Nanobody design against a bacterial DUF1653 domain-containing protein

Target sequence: MSDDNTASTADGESFGVEPGTYRHFKGARYEVIGVGRHSETEEPYVFYQTTTTPPTSWVRPLVMFVEPVSRDGYEGPRFARVEDAAD

Starting nanobody, numbered sequentially along the chain: QVQLVESGGGLVQAGGSLRLSCAASGSFDRILLMGWYRQAPGKERELVAAIVSDGYRKYADSVKGRFTISRDNAKNTVYLQMNSLKPEDTAVYYCNFVVTSIISGRRYDYVYWGKGTPVTVSS

The predicted pose of the binder on its target:
């Protein structure tokens, strides 16, 4: 590793995106199933699904999944982890 | 309560170099992504480079081979080495951290921005 000699994987680095419910900045909910690396480029991709029946499955680069968005009065990540619904 | 402090911007002639730094202070549980964005007048803010928590680095096509992102995880600091600067690199450069905090057992993701550091590349 000649670049920055990253210790980024030293602790068994999680990607920080975990399975669970995420909300897209436009409001739709998705279920994150997991994160994997592209086997040749090593870029991490988020695998997620719509909440419909049947679900539609998607993948997206992790960088784009969490990228900042400033649109339509929203300022935050493109997909944000959501807490369980309150009563 | 995360504050990002940028430094290293300024005026430079075309072909020159600058090194930007951005340090995070405050409280959070982990960093998901550190990045650099830039915004030129009349344009939208665009990604320049990002490094994700696992060490993967992504660059805009316009800066590949000229800019290098790096980090010092012990100091919660991200760097951008900008070489072979061109007038079209003129912009305000913003650092960005995407972080996770655990509050009352629940996980929340937050986005923080620096104030921006102007970079002007003269011909």
């Amino acid at each position: 590793m000649s670049d920055d000699n990253t210790a980024s994987t030293a602790d068994g680095e999680s990607f920080g995106v975990e399975p669970g419910t995420y909300r897209h900045f436009k409001g739709a909910r998705y279920e994150v199933i997991g994160v994997g690396r592209h086997s040749e480029t090593e870029e991490p991709y988020v695998f997620y699904q719509t909440t419909t029946t049947p679900p539609t499955s998607w993948v997206r680069p992790l960088v784009m999944f969490v990228e900042p968005v400033s649109r339509d009065g929203y300022e935050g990540p493109r997909f944000a982890r959501v807490e369980d619904a309150a009563d | 309560q995360v504050q990002l402090v940028e430094s290293g911007g300024g005026l430079v002639q075309a072909g020159g170099s600058l090194r930007l730094s951005c340090a995070a202070s405050g409280s959070f549980d982990r960093i998901l992504l550190m990045g650099w964005y830039r915004q030129a007048p009349g344009k939208e803010r665009e990604l320049v480079a990002a490094i994700v928590s696992d060490g993967y680095r992504k660059y805009a096509d316009s800066v590949k081979g000229r800019f290098t992102i790096s980090r010092d995880n012990a100091k919660n600091t991200v760097y951008l080495q900008m070489n072979s600067l061109k007038p079209e690199d003129t912009a305000v450069y913003y650092c960005n951290f995407v972080v996770t905090s655990i509050i009352s057992g629940r996980r929340y993701d937050y986005v923080y921005w620096g104030k921006g550091t102007p970079v002007t590349v003269s011909s």

All structures and binding outcomes here are computer predictions, not measurements.

1. Q: In the starting nanobody, the first reference, CDR1's R30 forms a salt bridge with target E13 and hydrogen-bonds to target S14's backbone, while CDR3's R106 rests against target E83. What do R30W and R106H do?

A: Predicted affinity is about the same, so the reference stays. W30 lies against target D11, and H106 only grazes target E83. Neither arginine seems essential.

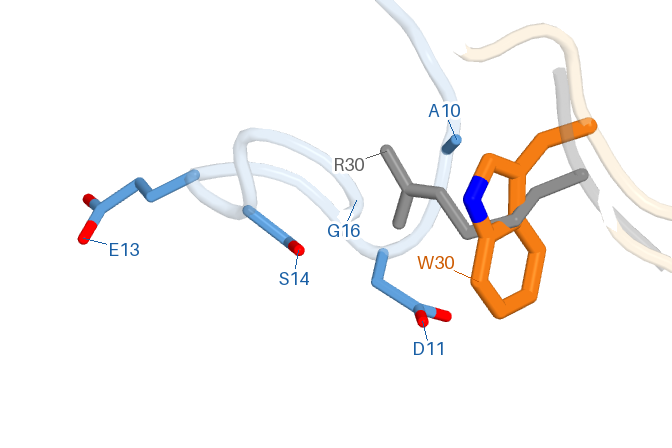
R30W near target D11, E13 and S14, with the old side chain gray, the new one orange and target residues blue. These views use one predicted model apiece and draw its polar contacts as dashes; only those that persist from model to model count as bonds in the text.

2. Q: CDR2's D54 touches target F15, forms a salt bridge with target R37 and hydrogen-bonds through its backbone to target S8. How does D54W fare together with R106H?

A: The mutant is predicted to bind worse and is dropped. It has no reliable modelled position. Since R106H is tolerated in mutant 1, suspicion falls on the tryptophan, which may be too bulky here.

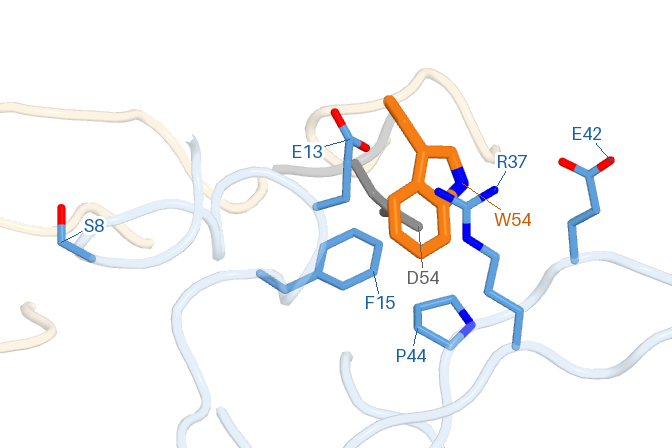
D54W with target S8, F15 and R37.

3. Q: CDR1's L32 contacts target G16, and CDR2's K58 pairs with target E43 and touches target V63. What follows from L32T and K58H, plus R30Y beside target E13 and S14?

A: The modelled interaction gets much weaker, with no dependable pose, and the reference stands. Position 30 has already accepted an aromatic ring, so losing the leucine's nonpolar surface or the lysine's charge is the likelier cause.

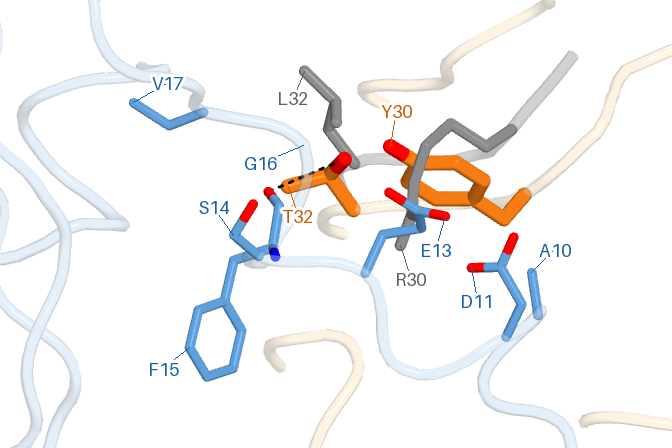
R30Y and L32T with target E13, S14, F15 and G16.

4. Q: CDR2's G55 just brushes target S8, and CDR3's Y108 has no lasting target contact. What is the effect of G55E with Y108K?

A: Predicted binding hardly changes, and neither change is kept. E55 touches target F15 and forms a salt bridge with target R37, while K108 stays unengaged. The pose shifts, costing binder S53 and D54 their contacts of the earlier kind with target F15, so gains and losses may cancel.

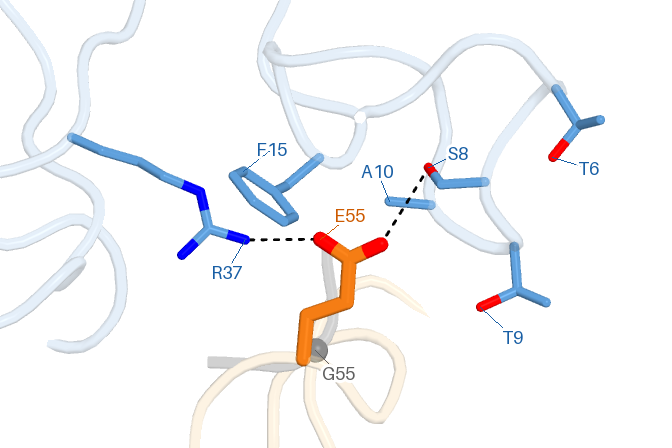
G55E with target S8, F15 and R37.

5. Q: CDR2's S53 hydrogen-bonds to the backbone of target S14 and F15, and D54 pairs with target R37. What happens with S53N, D54E and R106H, the last beside target E83?

A: Predicted affinity stays roughly level, as the reference remains in place. N53 makes no lasting contact, E54 touches target G12 and F15 without the salt bridge, and H106 meets target E83. The lost polar bonds appear dispensable, which favors bulk as the explanation for mutant 2.

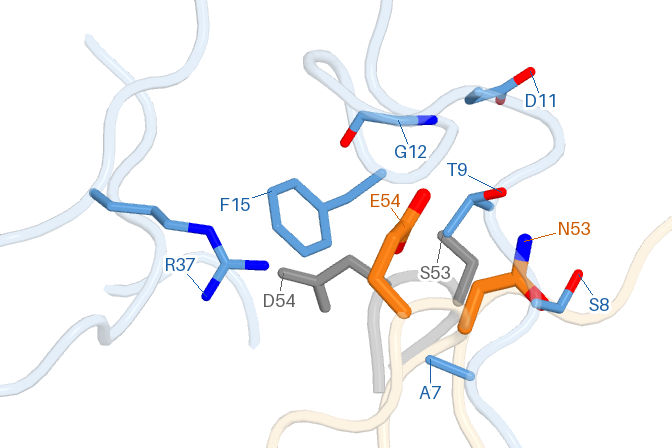
D54E and S53N with target G12, F15 and R37.

6. Q: In CDR2, V52 touches target L62 and Y56 lies across target E42, E43 and P44. CDR3's Y110 has no regular partner. How do V52T, Y56H and Y110R compare with the reference?

A: This mutant is predicted to bind better and becomes the reference. T52 only skims target P44, L62 and V63, H56 keeps target E43 and P44, and R110 finds no regular partner either. These contacts do not explain the gain, though extra positive charge might suit this acidic target.

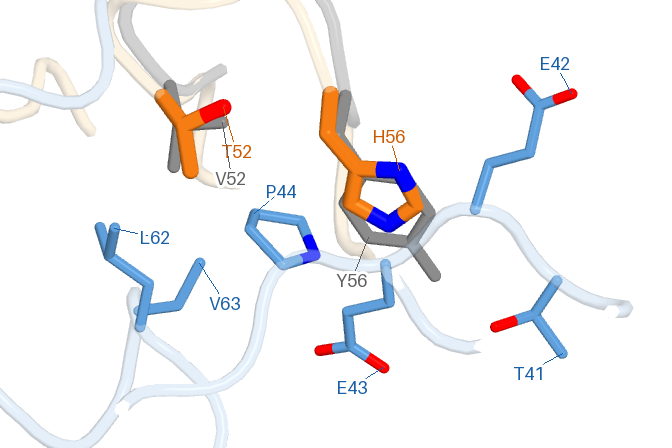
Y56H and V52T with target E42, E43, P44, L62 and V63.

7. Q: CDR1's R30 now hydrogen-bonds to target S14, L32 meets target G16, and CDR3's V111 sits against target P68, G76 and P77. What do R30Q, L32P and V111I bring?

A: Predicted affinity decreases sharply, no trustworthy pose emerges, and the changes are discarded. Proline could distort CDR1, or isoleucine could crowd the target's prolines, but the effects cannot be separated.

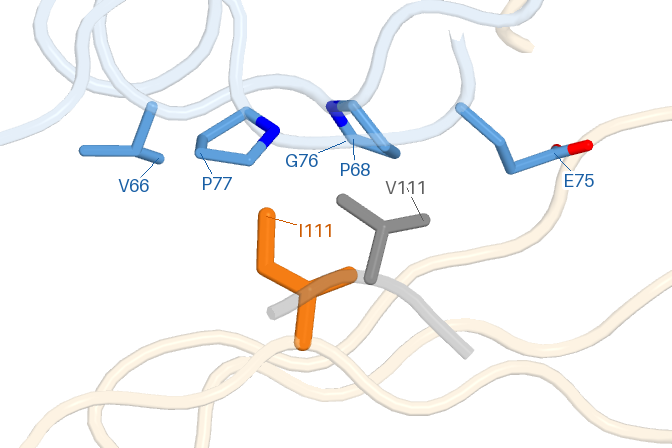
V111I with target P68, G76 and P77.

8. Q: In CDR3, R106 now forms a salt bridge with target D87, and D109 hydrogen-bonds to target R81's backbone. How do R106D and D109L fare with L32Y, next to target G16?

A: They are expected to hurt badly and are not kept. The model cannot place the nanobody with confidence. Aspartate at 106 would face acidic target residues, leucine at 109 cannot hydrogen-bond through its side chain, and tyrosine may not fit at 32.

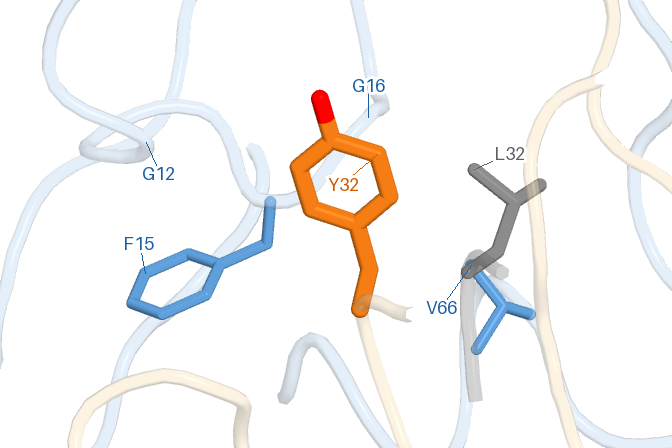
L32Y with target F15, G16 and V66.

9. Q: What if D109L, replacing the CDR3 partner of target R81, comes instead with L32N at CDR1's contact with target G16?

A: The modelled interaction gets weaker, so the reference holds. In a shifted pose, N32 touches target F15 and L109 takes over target G16, while binder L33 loses target V66. The original pair may help keep both loops in register.

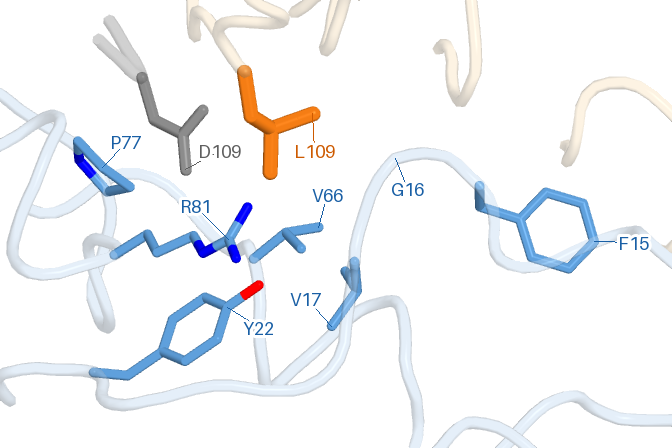
D109L with target G16, P77 and R81.

10. Q: CDR3's D109 bonds to target R81's backbone, and V111 meets target P68, G76 and P77. What is the outcome of D109V with V111W?

A: The mutant is predicted to bind far worse and is set aside, with no reliable pose. Valine lacks the aspartate's hydrogen-bonding group, and tryptophan is plausibly too large for the surface around target G76.

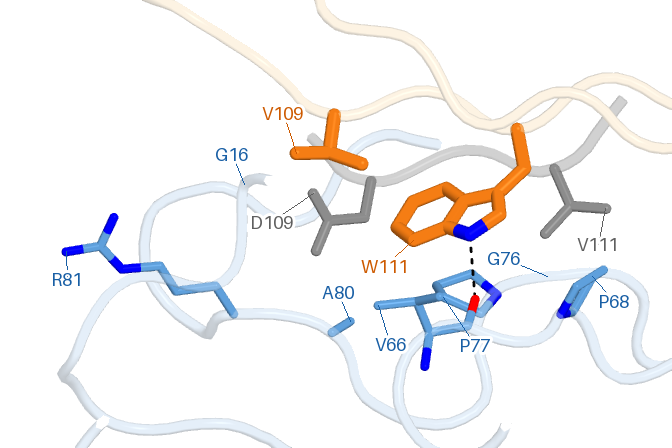
V111W and D109V with target P68, G76, P77 and R81.

11. Q: CDR3's V98 lightly touches target V66, P68 and P77. R107 forms a salt bridge with target E18, hydrogen-bonds to target G16's backbone and contacts target R81 and E83. What do V98Y and R107S do alongside D109V, at the link to target R81?

A: Predicted affinity decreases greatly, and the reference is unchanged. The pose moves: Y98 hydrogen-bonds to target V66's backbone, V109 touches target G16, and S107 has no lasting contact. The new bond probably cannot make up for what R107 and D109 provide.

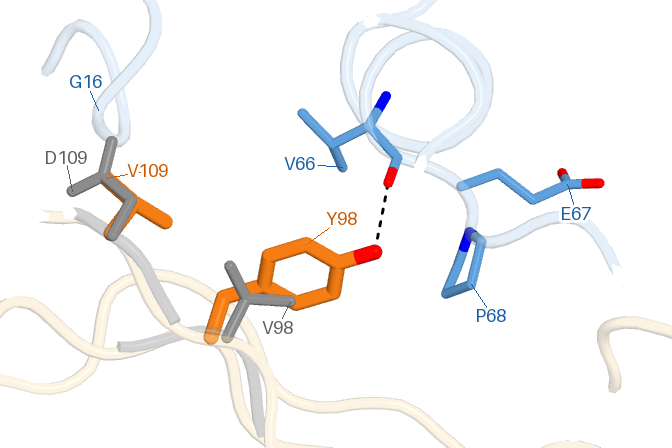
V98Y and D109V with target G16, V66 and P68, the old binder overlaid on the new pose.

12. Q: CDR2's H56 touches target E43 and P44, and CDR3's V111 touches target P68, G76 and P77. How does H56Y with V111A fare?

A: The modelled interaction gets stronger, making this the new reference. Y56 again reaches target E42. A111 keeps target P68 and G76 and adds a backbone-to-backbone hydrogen bond with target E75, while binder V98 settles against target P68 and P77. The smaller alanine may let CDR3 approach more closely, though the tyrosine could also contribute.

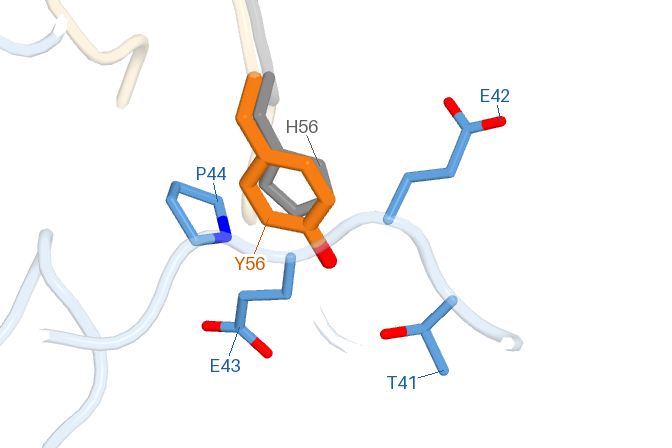
H56Y with target E42, E43 and P44.

13. Q: CDR3's R110 grazes target E75, G76 and P77, and A111 bonds to target E75's backbone. What comes of R110P and A111V?

A: The pair is expected to hurt and is not adopted. P110 has no lasting contact. V111 regains target P77 but lacks the backbone bond, and binder V98 loses its close fit to both target prolines. This supports a small residue at 111, although proline may also bend the loop unfavorably.

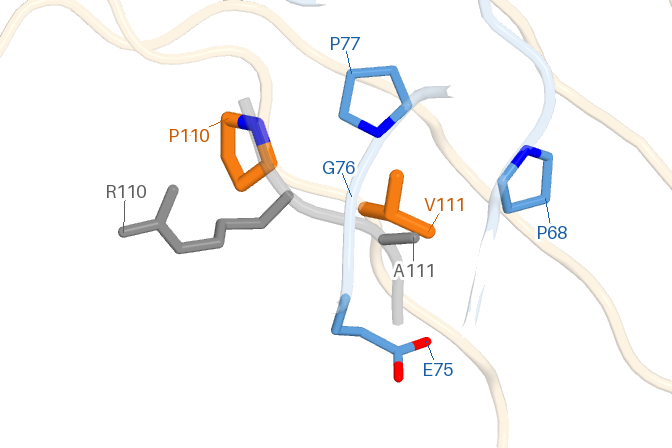
A111V and R110P with target P68, E75, G76 and P77.

14. Q: CDR3's N96 touches target P68, while T100 has no regular partner. What do N96F and T100I do?

A: Predicted affinity increases, and the mutant becomes the reference. F96 lies against target P68, and I100 brushes target G16. Framework Y37 gains a hydrogen bond to target E67 and binder D109 adds contacts with target A80 and R81, though A111 loses its backbone bond. An aromatic ring against proline is a plausible benefit, but neither change is tested alone.

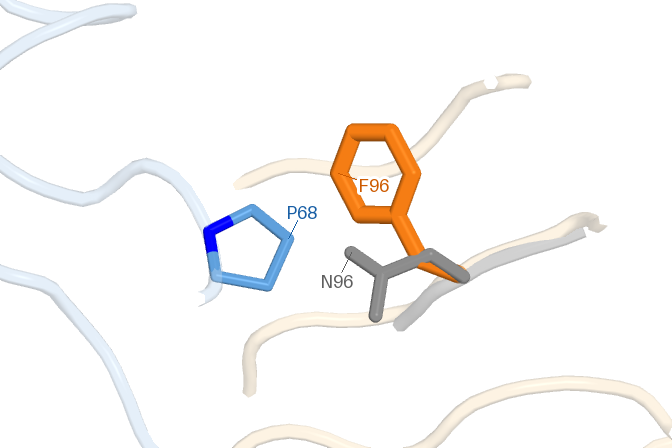
N96F with target P68.

15. Q: CDR1's L32 meets target G16, CDR3's F96 meets target P68, and R107 pairs with target E18 while lying close to target R81. How do L32F, F96W and R107E perform?

A: The mutant is predicted to bind much worse, so the reference stays. F32 extends to target V17 and V66, and W96 to target G76 and P77, but E107 puts a negative charge beside target E18. Repulsion in place of a salt bridge likely outweighs the added contact, though the larger rings may share the blame.

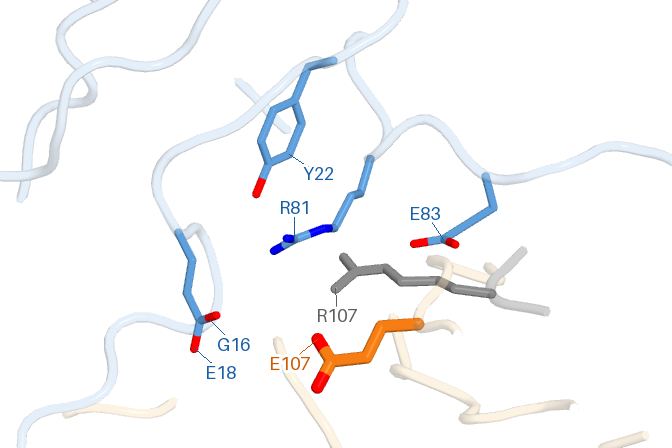
R107E with target G16, E18 and R81.

16. Q: In CDR2, A50 just reaches target V63 and Y56 covers target E42, E43 and P44. What happens with A50I and Y56E, plus R107L at CDR3's salt bridge to target E18?

A: The modelled interaction gets far weaker, without a dependable pose, and the changes are rejected. Glutamate at 56 would face the target's own glutamates, leucine cannot supply R107's polar bonds, and isoleucine may crowd target V63.

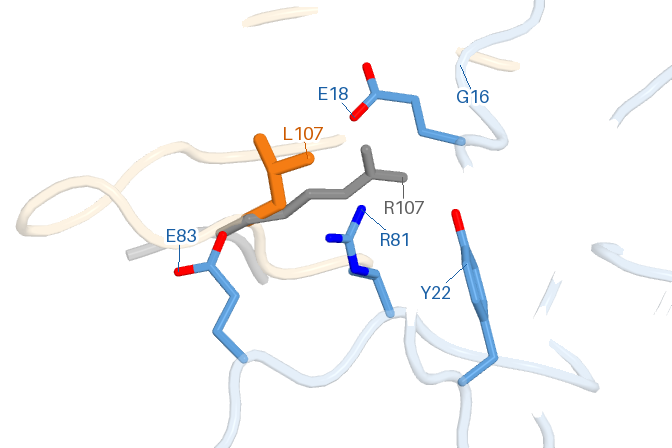
R107L with target G16, E18 and R81, overlaid on the reference pose.

The best design overall is mutant 14, which carries V52T, N96F, T100I, Y110R and V111A. It has a confidently modelled interface and is predicted to bind far better than the start.

Final sequence: QVQLVESGGGLVQAGGSLRLSCAASGSFDRILLMGWYRQAPGKERELVAAITSDGYRKYADSVKGRFTISRDNAKNTVYLQMNSLKPEDTAVYYCFFVVISIISGRRYDRAYWGKGTPVTVSS

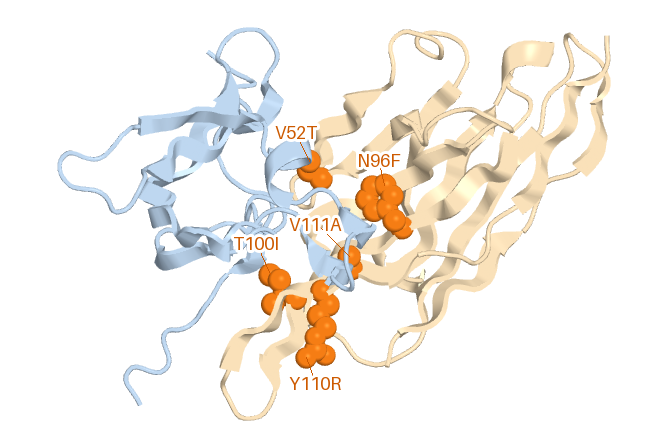
The final complex, with the target pale blue, the binder pale orange and side chains that differ from the start as orange spheres.

The predictions favor a binder that surrounds target P68 and the nearby G76 and P77 with close-fitting, largely nonpolar side chains: phenylalanine at 96, valine at 98 and a small alanine at 111, supported by framework Y37 and W113. They also favor arginine at 107 for target E18 and G16, aspartate at 109 for target R81's backbone, and leucine at 32 against target G16. Every mutant replacing one of those three is predicted to bind worse, though always with other changes present. The best design also keeps binder L33 against target V63 and V66, Y56 over target E42 to P44, and K58 paired with target E43.

Binder positions 30, 53, 55, 106 and 108 appear more forgiving. The predictions argue against bulk at 54 or 111, proline at 32 or 110, and acidic side chains at 56, 106 or 107, where they would face the target's own negative charges.